# Substitutions in an antibody Fv modelled against a Listeriaceae thioredoxin

This site on a Listeriaceae thioredoxin mixed acidic and basic side chains with polar amides and hydrophobic patches. A binder had to cover it while replacing the hydrogen bonds that those polar groups would otherwise make with water. All structures and binding changes were computed, and none was checked by measurement.

Target sequence: MTSIEIKSLEEFQNHMASEELVYVDFWKDNCPNCKMLDLSFQEFNNSAQAEKVKVLKVKLEEMGENFFFEQDIRQTPTLVLYKGGEELTRLNGFIPPNKIEEILEQNA

Starting Fv: VH: QVQLVQSGSELKKPGASVKVSCKASEYDFTVAAFNWVKQAPGQGFEWMGWIDTDDGKPTYAQGFTGRFVFSLDTSVSTAYLQISSLKAEDTATYYCANDPFTGGEYWGQGTTVTVSS VL: DVVMTQTPPSLPVNPGEPASISCRSSQSRLSKYRKNYVHWYLQKPGQSPQLLIYKTSNRASGVPDRFSGSGSGTDFTLKISWVEAEDVGVYFCSQSNGRSTTFGGGTKLEIK

A model of the two together, with the target as the first chain:
Amino acid sequence: MTSIEIKSLEEFQNHMASEELVYVDFWKDNCPNCKMLDLSFQEFNNSAQAEKVKVLKVKLEEMGENFFFEQDIRQTPTLVLYKGGEELTRLNGFIPPNKIEEILEQNA
Amino acid sequence: QVQLVQSGSELKKPGASVKVSCKASEYDFTVAAFNWVKQAPGQGFEWMGWIDTDDGKPTYAQGFTGRFVFSLDTSVSTAYLQISSLKAEDTATYYCANDPFTGGEYWGQGTTVTVSS
Amino acid sequence: DVVMTQTPPSLPVNPGEPASISCRSSQSRLSKYRKNYVHWYLQKPGQSPQLLIYKTSNRASGVPDRFSGSGSGTDFTLKISWVEAEDVGVYFCSQSNGRSTTFGGGTKLEIK
Repeated sequence: MTSIEIKSLEEFQNHMASEELVYVDFWKDNCPNCKMLDLSFQEFNNSAQAEKVKVLKVKLEEMGENFFFEQDIRQTPTLVLYKGGEELTRLNGFIPPNKIEEILEQNA
Repeated sequence: QVQLVQSGSELKKPGASVKVSCKASEYDFTVAAFNWVKQAPGQGFEWMGWIDTDDGKPTYAQGFTGRFVFSLDTSVSTAYLQISSLKAEDTATYYCANDPFTGGEYWGQGTTVTVSS
Repeated sequence: DVVMTQTPPSLPVNPGEPASISCRSSQSRLSKYRKNYVHWYLQKPGQSPQLLIYKTSNRASGVPDRFSGSGSGTDFTLKISWVEAEDVGVYFCSQSNGRSTTFGGGTKLEIK
């Protein structure tokens, strides 16, 4: 899977303009479950489904609190699935690899 | 199963303070936030705000920015709500709750604070 | 702030009949990159609230399949396909916008 660290609103918007399925991982520093979610994506990357989705890494300390509030992100990590810039679903906290795969299948 | 257990109900006089506790029964405190909710007698719910369990940073709803203080003690998996300078309008049941987005949302049993002279 | 308008405020129902409760949000979306979600709760007499439906349509663990949630945009509905005596209590919806959480005014479900 392609994993991209987002550094600006413009980068975020450019990726959201795609009609492809995109996971966005909203995370922050000092977040144990954020590290656990990274491990879930490492395991998910071994899956055949990993080629069907791009992952954007959006960091609180880089993008700011207002950006997170506008996306209704109050907890980290929050994992959101998008298609064509439209939110399909979201989950808060740690998400195991089989759940990442299941959500992708349900929305493909 | 996680349970949120709150401290017992309290009868207070105007001008006093109260501190309500909310303890998680298991140490799986990976939820990033605890919410505090007020239910006045015969009324619906008011969201008071939340506290971030990662760093203890509180966020207060409008109307709850003065006399209300949220805090944490992570060593005992406990969140606190302190209300100072109690008024009659503070008479209510106060709930702690985690976030519903994980499907594992739990509410405490509630703590009734009665303020009367 | 978002206002949640919940109807009806009182809902007397015969046992075995269906029931429907509506919540309307004053705002459809606060960002083009977020979906509106509504959560539904039941507060039985003398008890704390319990989660019934989260993220509009997902039943919480242990909730019977006679409860269902639906909706999008500004309009959301909780349905009970048949009412049982144990369903008595106050139902309410909630919505968050990242800065606050707003509750509906509640619906008291009673057995006729």

Numbering ran sequentially along each chain. Binder residues are marked VH or VL, and unmarked residues belong to the target. Each mutant was built on the running best and compared with it.

## The light-chain loops and CDR-H1

Mutant 1 combined VH p.Thr30Arg with VL p.Tyr33Phe and p.Asn97His. The predicted verdict was an impaired binder. VL Tyr33, in CDR-L1, had packed against Phe12, Met16, Gln71 and Tyr82. Phenylalanine kept the first two, exchanged the others for Gln13 and Gly85, and lacked the backbone hydrogen bond to Tyr82. VH Arg30 gained a backbone hydrogen bond to Gln75, while VL His97 found no stable partner. No single substitution could be blamed, and the starting design was kept.

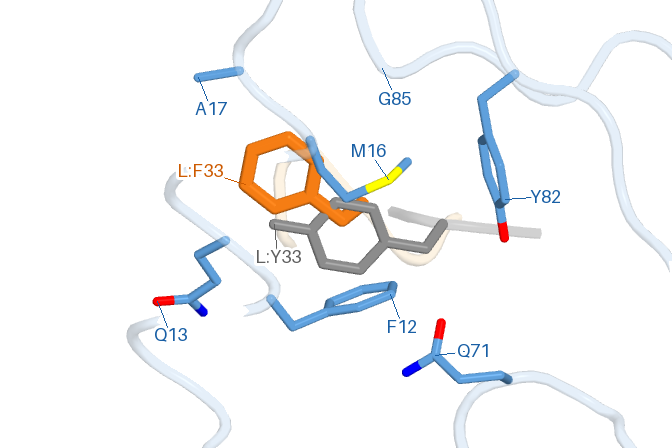
VL p.Tyr33Phe near Phe12, Met16 and Tyr82, with the old side chain gray, the new one orange and target residues blue. Each close-up shows one of several predicted models, with close polar atoms joined by dashes; only those that persist from model to model count as bonds in the text.

Mutant 2 carried VL p.Ser96Pro in CDR-L3. Judged against the running best, its predicted hold was firmer. Both serine and proline only grazed Asp72 and Arg74, so direct contact did not explain the gain. Proline restricts the backbone and may have steadied the loop. Elsewhere, VH Thr30 and VH Asp52 gained contacts with Gln75. This mutant became the running best.

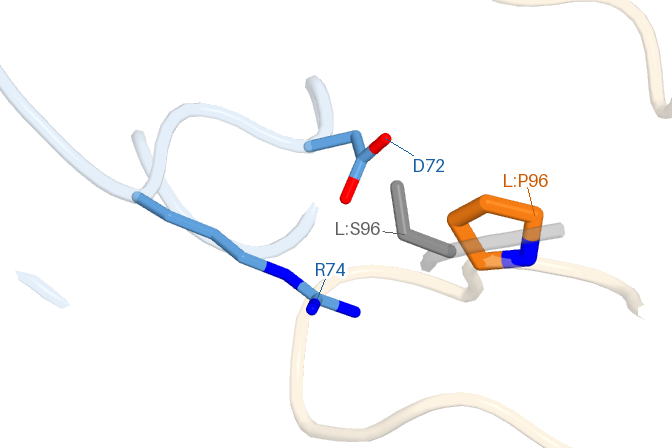
VL p.Ser96Pro beside Asp72 and Arg74.

Mutant 3 carried VH p.Ala32Gly in CDR-H1. Predicted binding moved neither upward nor downward to any clear degree. Alanine had lightly touched Gln75 and Asn92, and glycine made no lasting contact. VH Thr30 lost hydrogen bonds to Asn33 and Gln75, perhaps offset by new CDR-L1 bonds to Tyr82 and Glu87. The substitution was not retained.

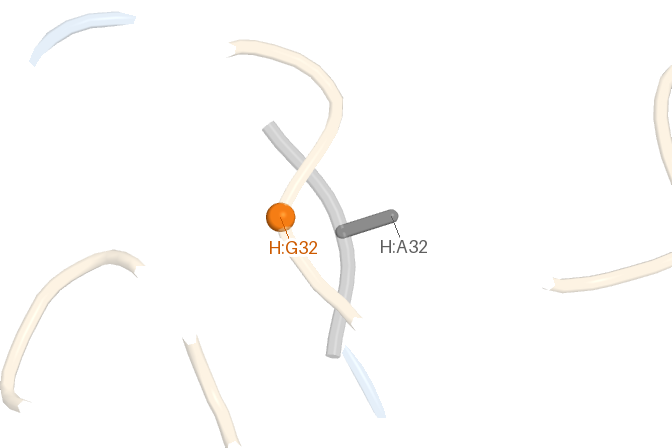
VH p.Ala32Gly, with the old binder laid onto the new pose and no target residue close enough to draw.

Mutant 4 carried VL p.Asn97His alone. In terms of predicted binding, it was essentially unchanged. Asparagine had brushed Phe69, Asp72 and Arg74, and histidine brushed only Asp72. This peripheral position apparently tolerated the ring, suggesting that histidine was not the main liability in mutant 1. The running best stood.

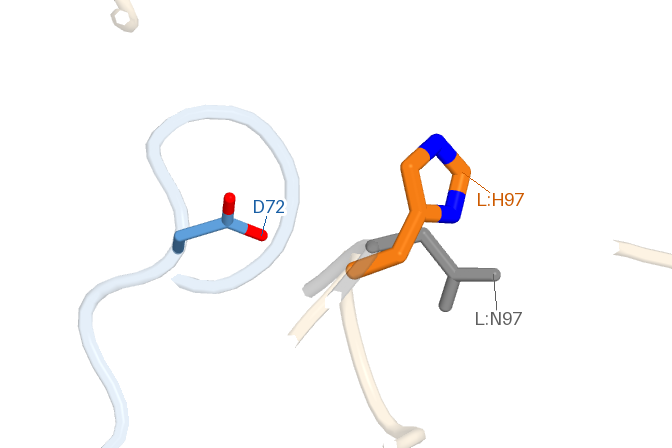
VL p.Asn97His next to Asp72.

## The target segment from Leu91 to Phe94

Mutant 5 combined VH p.Val31Asn and p.Phe101Asn with VL p.Arg99Lys. Its modelled interface was likely better than that of the running best. VH Val31 had packed on Asn92, whereas asparagine packed on Gly93 and hydrogen-bonded to the Phe94 backbone. In CDR-H3, VH Phe101 had lacked a stable contact, but asparagine lay against Leu91 and Asn92 and bonded to the latter's backbone. VL Lys99 kept arginine's packing on Phe69 without its hydrogen bond to Asn66.

Small amides plausibly suited this exposed backbone, which hydrophobic side chains cannot hydrogen-bond to, although the individual contributions were not separated. All three substitutions were carried forward.

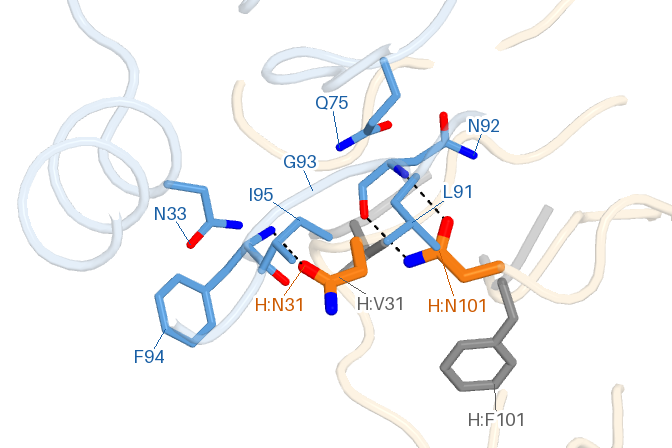
VH p.Val31Asn and p.Phe101Asn along Leu91, Asn92, Gly93 and Phe94.

## Around Arg74 and Gln75

Mutant 6 carried VL p.Thr101Asp in CDR-L3 and was predicted to lose much affinity. Threonine's hydrogen bond to Arg74 became a salt bridge. However, the VL Ser100 backbone bond to Arg74 and the VL Arg34 salt bridge to Asp72 both disappeared. The new charge pair may not have repaid the cost of dehydrating a carboxylate and disturbing its neighbors. Threonine was kept.

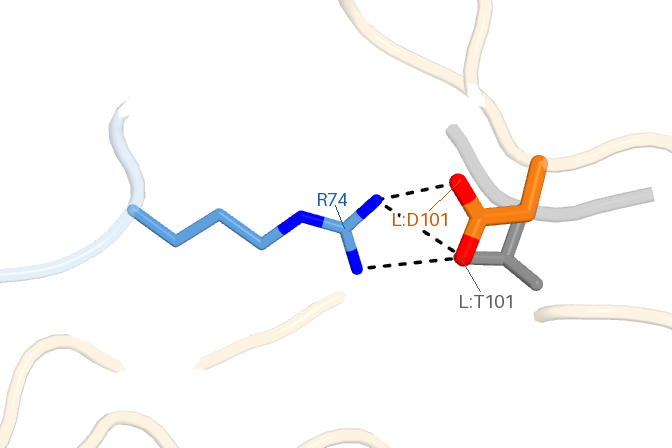
VL p.Thr101Asp beside Arg74.

Mutant 7 combined VH p.Ala32Gly, p.Phe34Met and p.Thr102Gly. The computed verdict was a severely impaired binder. VH position 32 still grazed Gln75, and the other two positions had no stable target contact before or after. Nevertheless, VH Ala33 lost its packing on Arg74, and VH Asp52 lost hydrogen bonds to Gln75 and Thr76. Two glycines and the removal of an aromatic ring may have loosened the loops. The mutant was discarded.

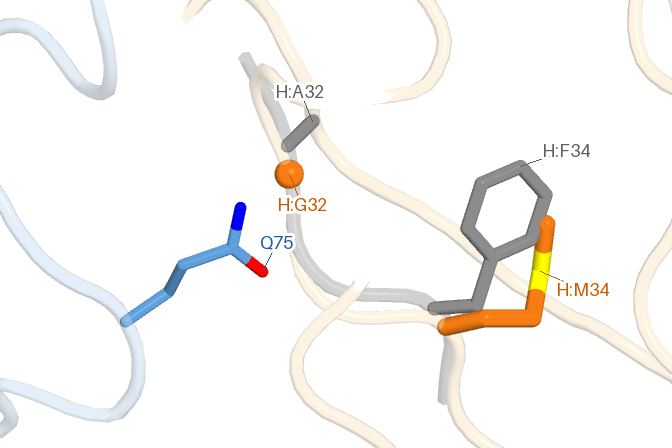
VH p.Ala32Gly and p.Phe34Met, with Gln75 drawn.

Mutant 8 combined VH p.Ala32Ser and p.Asp54Gly with VL p.Lys32Glu. Its predicted hold was far looser than that of the running best. VH Asp54, in CDR-H2, had packed on Cys31 and hydrogen-bonded to the Asn33 backbone, whereas glycine only skimmed Pro32 and Asn33. The other two positions remained marginal, near Gln75 and Gly85 respectively. Loss of the aspartate's contacts was a plausible but unisolated cause, and nothing was retained.

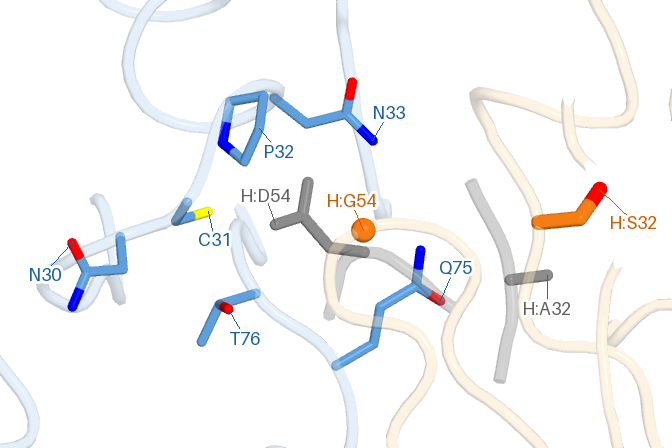
VH p.Asp54Gly and p.Ala32Ser near Cys31, Pro32, Asn33 and Gln75.

Mutant 9 combined VH p.Thr30His, p.Ala32His and p.Trp50Gln. Predicted binding moved sharply downward. VH Trp50 had packed on Phe69 and Arg74. Glutamine kept contact with Arg74 and added a hydrogen bond to it, but no longer packed on Phe69. VH His30 lost threonine's bonds to Asn33 and Gln75, while VH His32, like alanine, hardly reached Gln75. An extra polar bond apparently could not offset the combined losses, and the mutant was set aside.

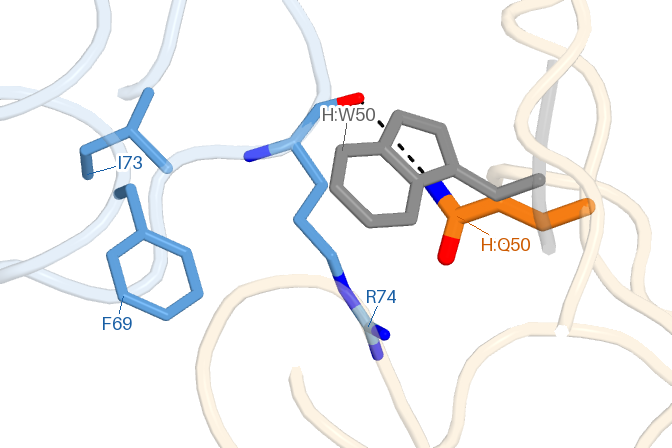
VH p.Trp50Gln beside Phe69, Ile73 and Arg74.

Mutant 10 carried VH p.Pro100Leu in CDR-H3. Its computed binding was greatly impaired. Neither side chain held a steady target contact, yet VH Ala33 and VH Asn35 lost their interactions with Arg74. Proline probably helped shape CDR-H3 and thereby position the neighboring CDR-H1, and it was kept.

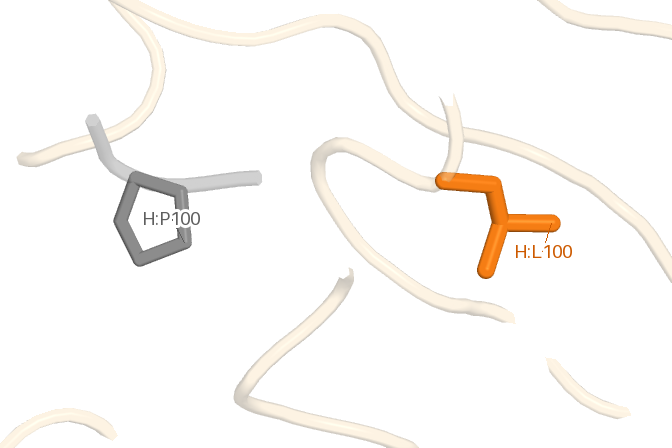
VH p.Pro100Leu, with the old binder laid onto the new pose and no target residue within drawing distance.

## CDR-H1 and the surrounding loops

Mutant 11 combined VH p.Asn31Ser and p.Asn101Thr with VL p.Asn97Asp. Its modelled interface was likely far worse than that of the running best. VH Ser31 and VH Thr101 made only glancing contacts, losing the asparagines' bonds to the Phe94 and Asn92 backbone. VL Asp97 remained peripheral, near Arg74. The shorter hydroxyl side chains may have lacked the reach of the amides, although the added charge could also have contributed. None was adopted.

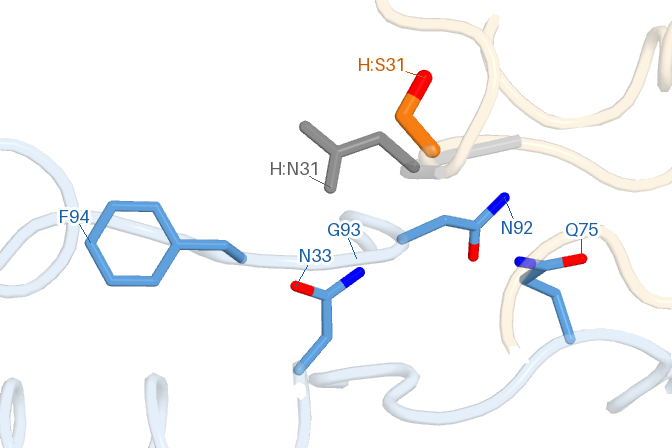
VH p.Asn31Ser near Asn92, Gly93 and Phe94.

Mutant 12 carried VH p.Ala33Thr and was predicted to lose a great deal of affinity. Alanine had packed on Arg74 and made a backbone hydrogen bond to Gln75, but threonine scarcely met either. VH Thr30 and VH Asn31 also lost hydrogen bonds. The branched side chain was probably too bulky for this close approach, so alanine stayed.

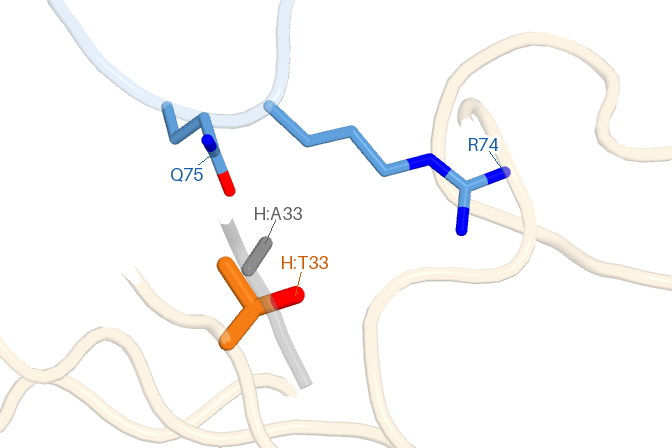
VH p.Ala33Thr beside Arg74 and Gln75.

Mutant 13 combined VH p.Ala32Gly with VL p.Lys55Leu and p.Ser100Thr. The predicted verdict was a much poorer binder. In CDR-L2, leucine removed the like-charge approach of VL Lys55 to Arg90 but found no stable contact. VL Thr100 lost serine's backbone bond to Arg74, and VH position 32 still grazed Gln75. The pose shifted and further Arg74 contacts were lost, apparently outweighing any relief of repulsion. The running best stood.

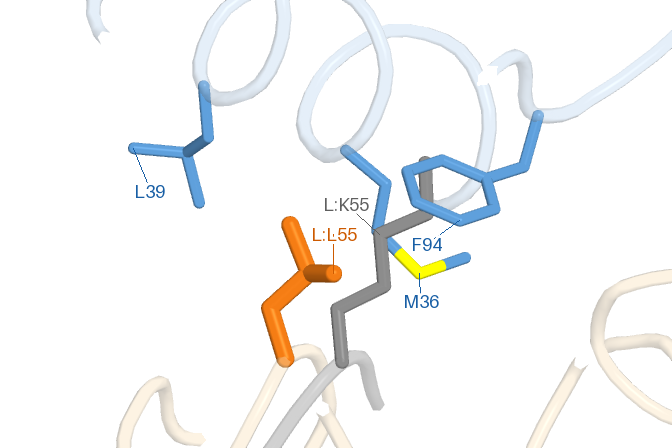
VL p.Lys55Leu, with the old binder laid onto the new pose and Met36, Leu39 and Phe94 drawn.

Mutant 14 combined VH p.Thr30Gln and p.Asn31His with VL p.Tyr33Lys. Against the running best, its expected hold was much looser. The original residues had supplied hydrogen bonds to Asn33, Gln75 and Phe94, and aromatic packing on Phe12 and Met16. The mutant could not be placed reliably on the target, so its new contacts were unknown. It was not carried forward.

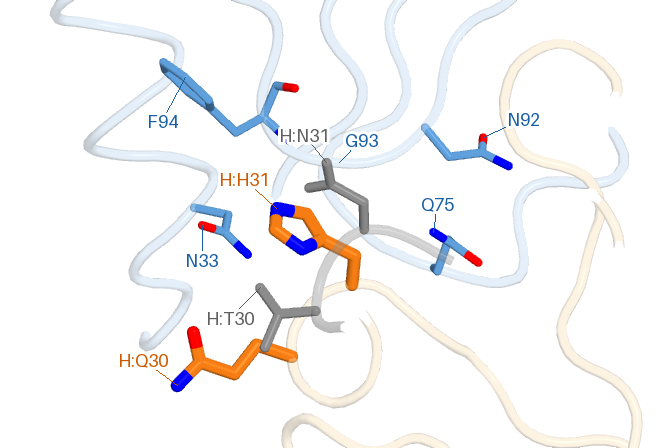
VH p.Asn31His and p.Thr30Gln, with Asn33, Gln75 and Phe94 drawn.

Mutant 15 carried VH p.Ala32Gly alone, now on the mutant 5 background. Predicted binding fell steeply. Both residues only grazed Gln75, but VH Thr30 lost bonds to Asn33 and Gln75, and VH Asn31 lost its packing on Gly93. Glycine had been tolerated in mutant 3, so its flexibility may have become costly once VH Asn31 relied on the loop's shape. It could also have contributed to the losses in mutants 7 and 13. Alanine was kept.

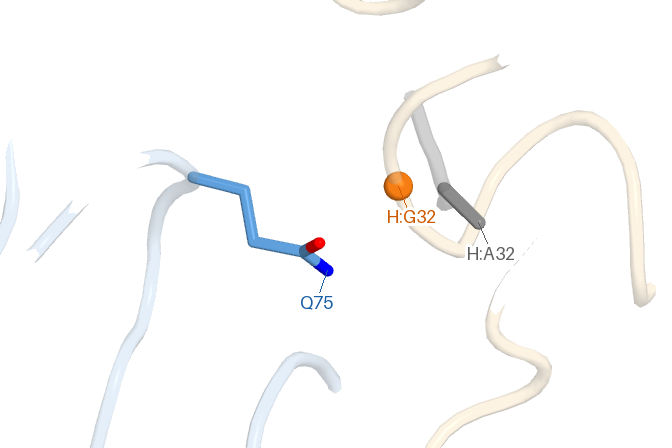
VH p.Ala32Gly near Gln75, with the old binder laid onto the new pose.

## What the target wanted from a binder

Mutant 5 was the overall best, carrying VH p.Val31Asn and p.Phe101Asn and VL p.Ser96Pro and p.Arg99Lys. Its predicted binding was far better than that of the starting design, and its interface was modelled with confidence.

Final Fv: VH: QVQLVQSGSELKKPGASVKVSCKASEYDFTNAAFNWVKQAPGQGFEWMGWIDTDDGKPTYAQGFTGRFVFSLDTSVSTAYLQISSLKAEDTATYYCANDPNTGGEYWGQGTTVTVSS VL: DVVMTQTPPSLPVNPGEPASISCRSSQSRLSKYRKNYVHWYLQKPGQSPQLLIYKTSNRASGVPDRFSGSGSGTDFTLKISWVEAEDVGVYFCSQPNGKSTTFGGGTKLEIK

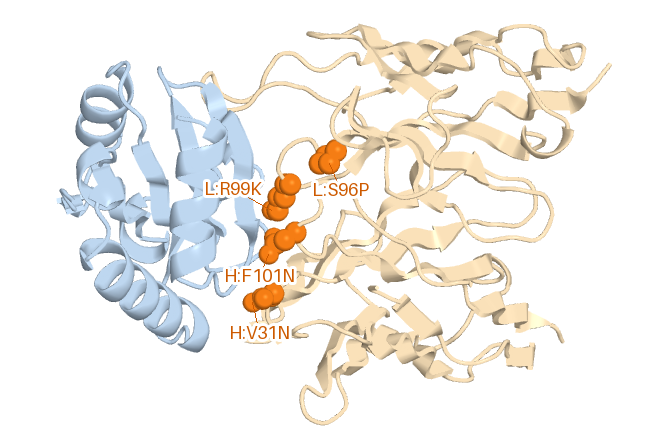
The whole final complex, with the target pale blue, the binder pale orange and side chains differing from the start as orange spheres.

The predictions favored a close fit around Arg74 and Gln75, with small VH Ala33, aromatic VH Trp50, and neutral hydrogen bonding from VH Thr30, VH Asn35, VL Ser100 and VL Thr101. They favored amides at VH 31 and VH 101 against the Asn92 and Phe94 backbone, although these were tested only in combination.

The best model also placed VL Tyr33 on the Phe12 and Met16 patch, and VH Asp54 against Cys31 and Asn33. Salt bridges joined VH Asp52 and VH Asp55 to Lys28, VH Lys57 to Glu65, VL Arg34 to Asp72, and VL Lys35 to Glu86.

Residues with little target contact mattered too, as the predictions preferred VL Pro96, VH Pro100 and VH Ala32, probably for loop shape. They disfavored added bulk at VH 33, a carboxylate at VL 101 despite its salt bridge, and glycine at VH 32 in the final background.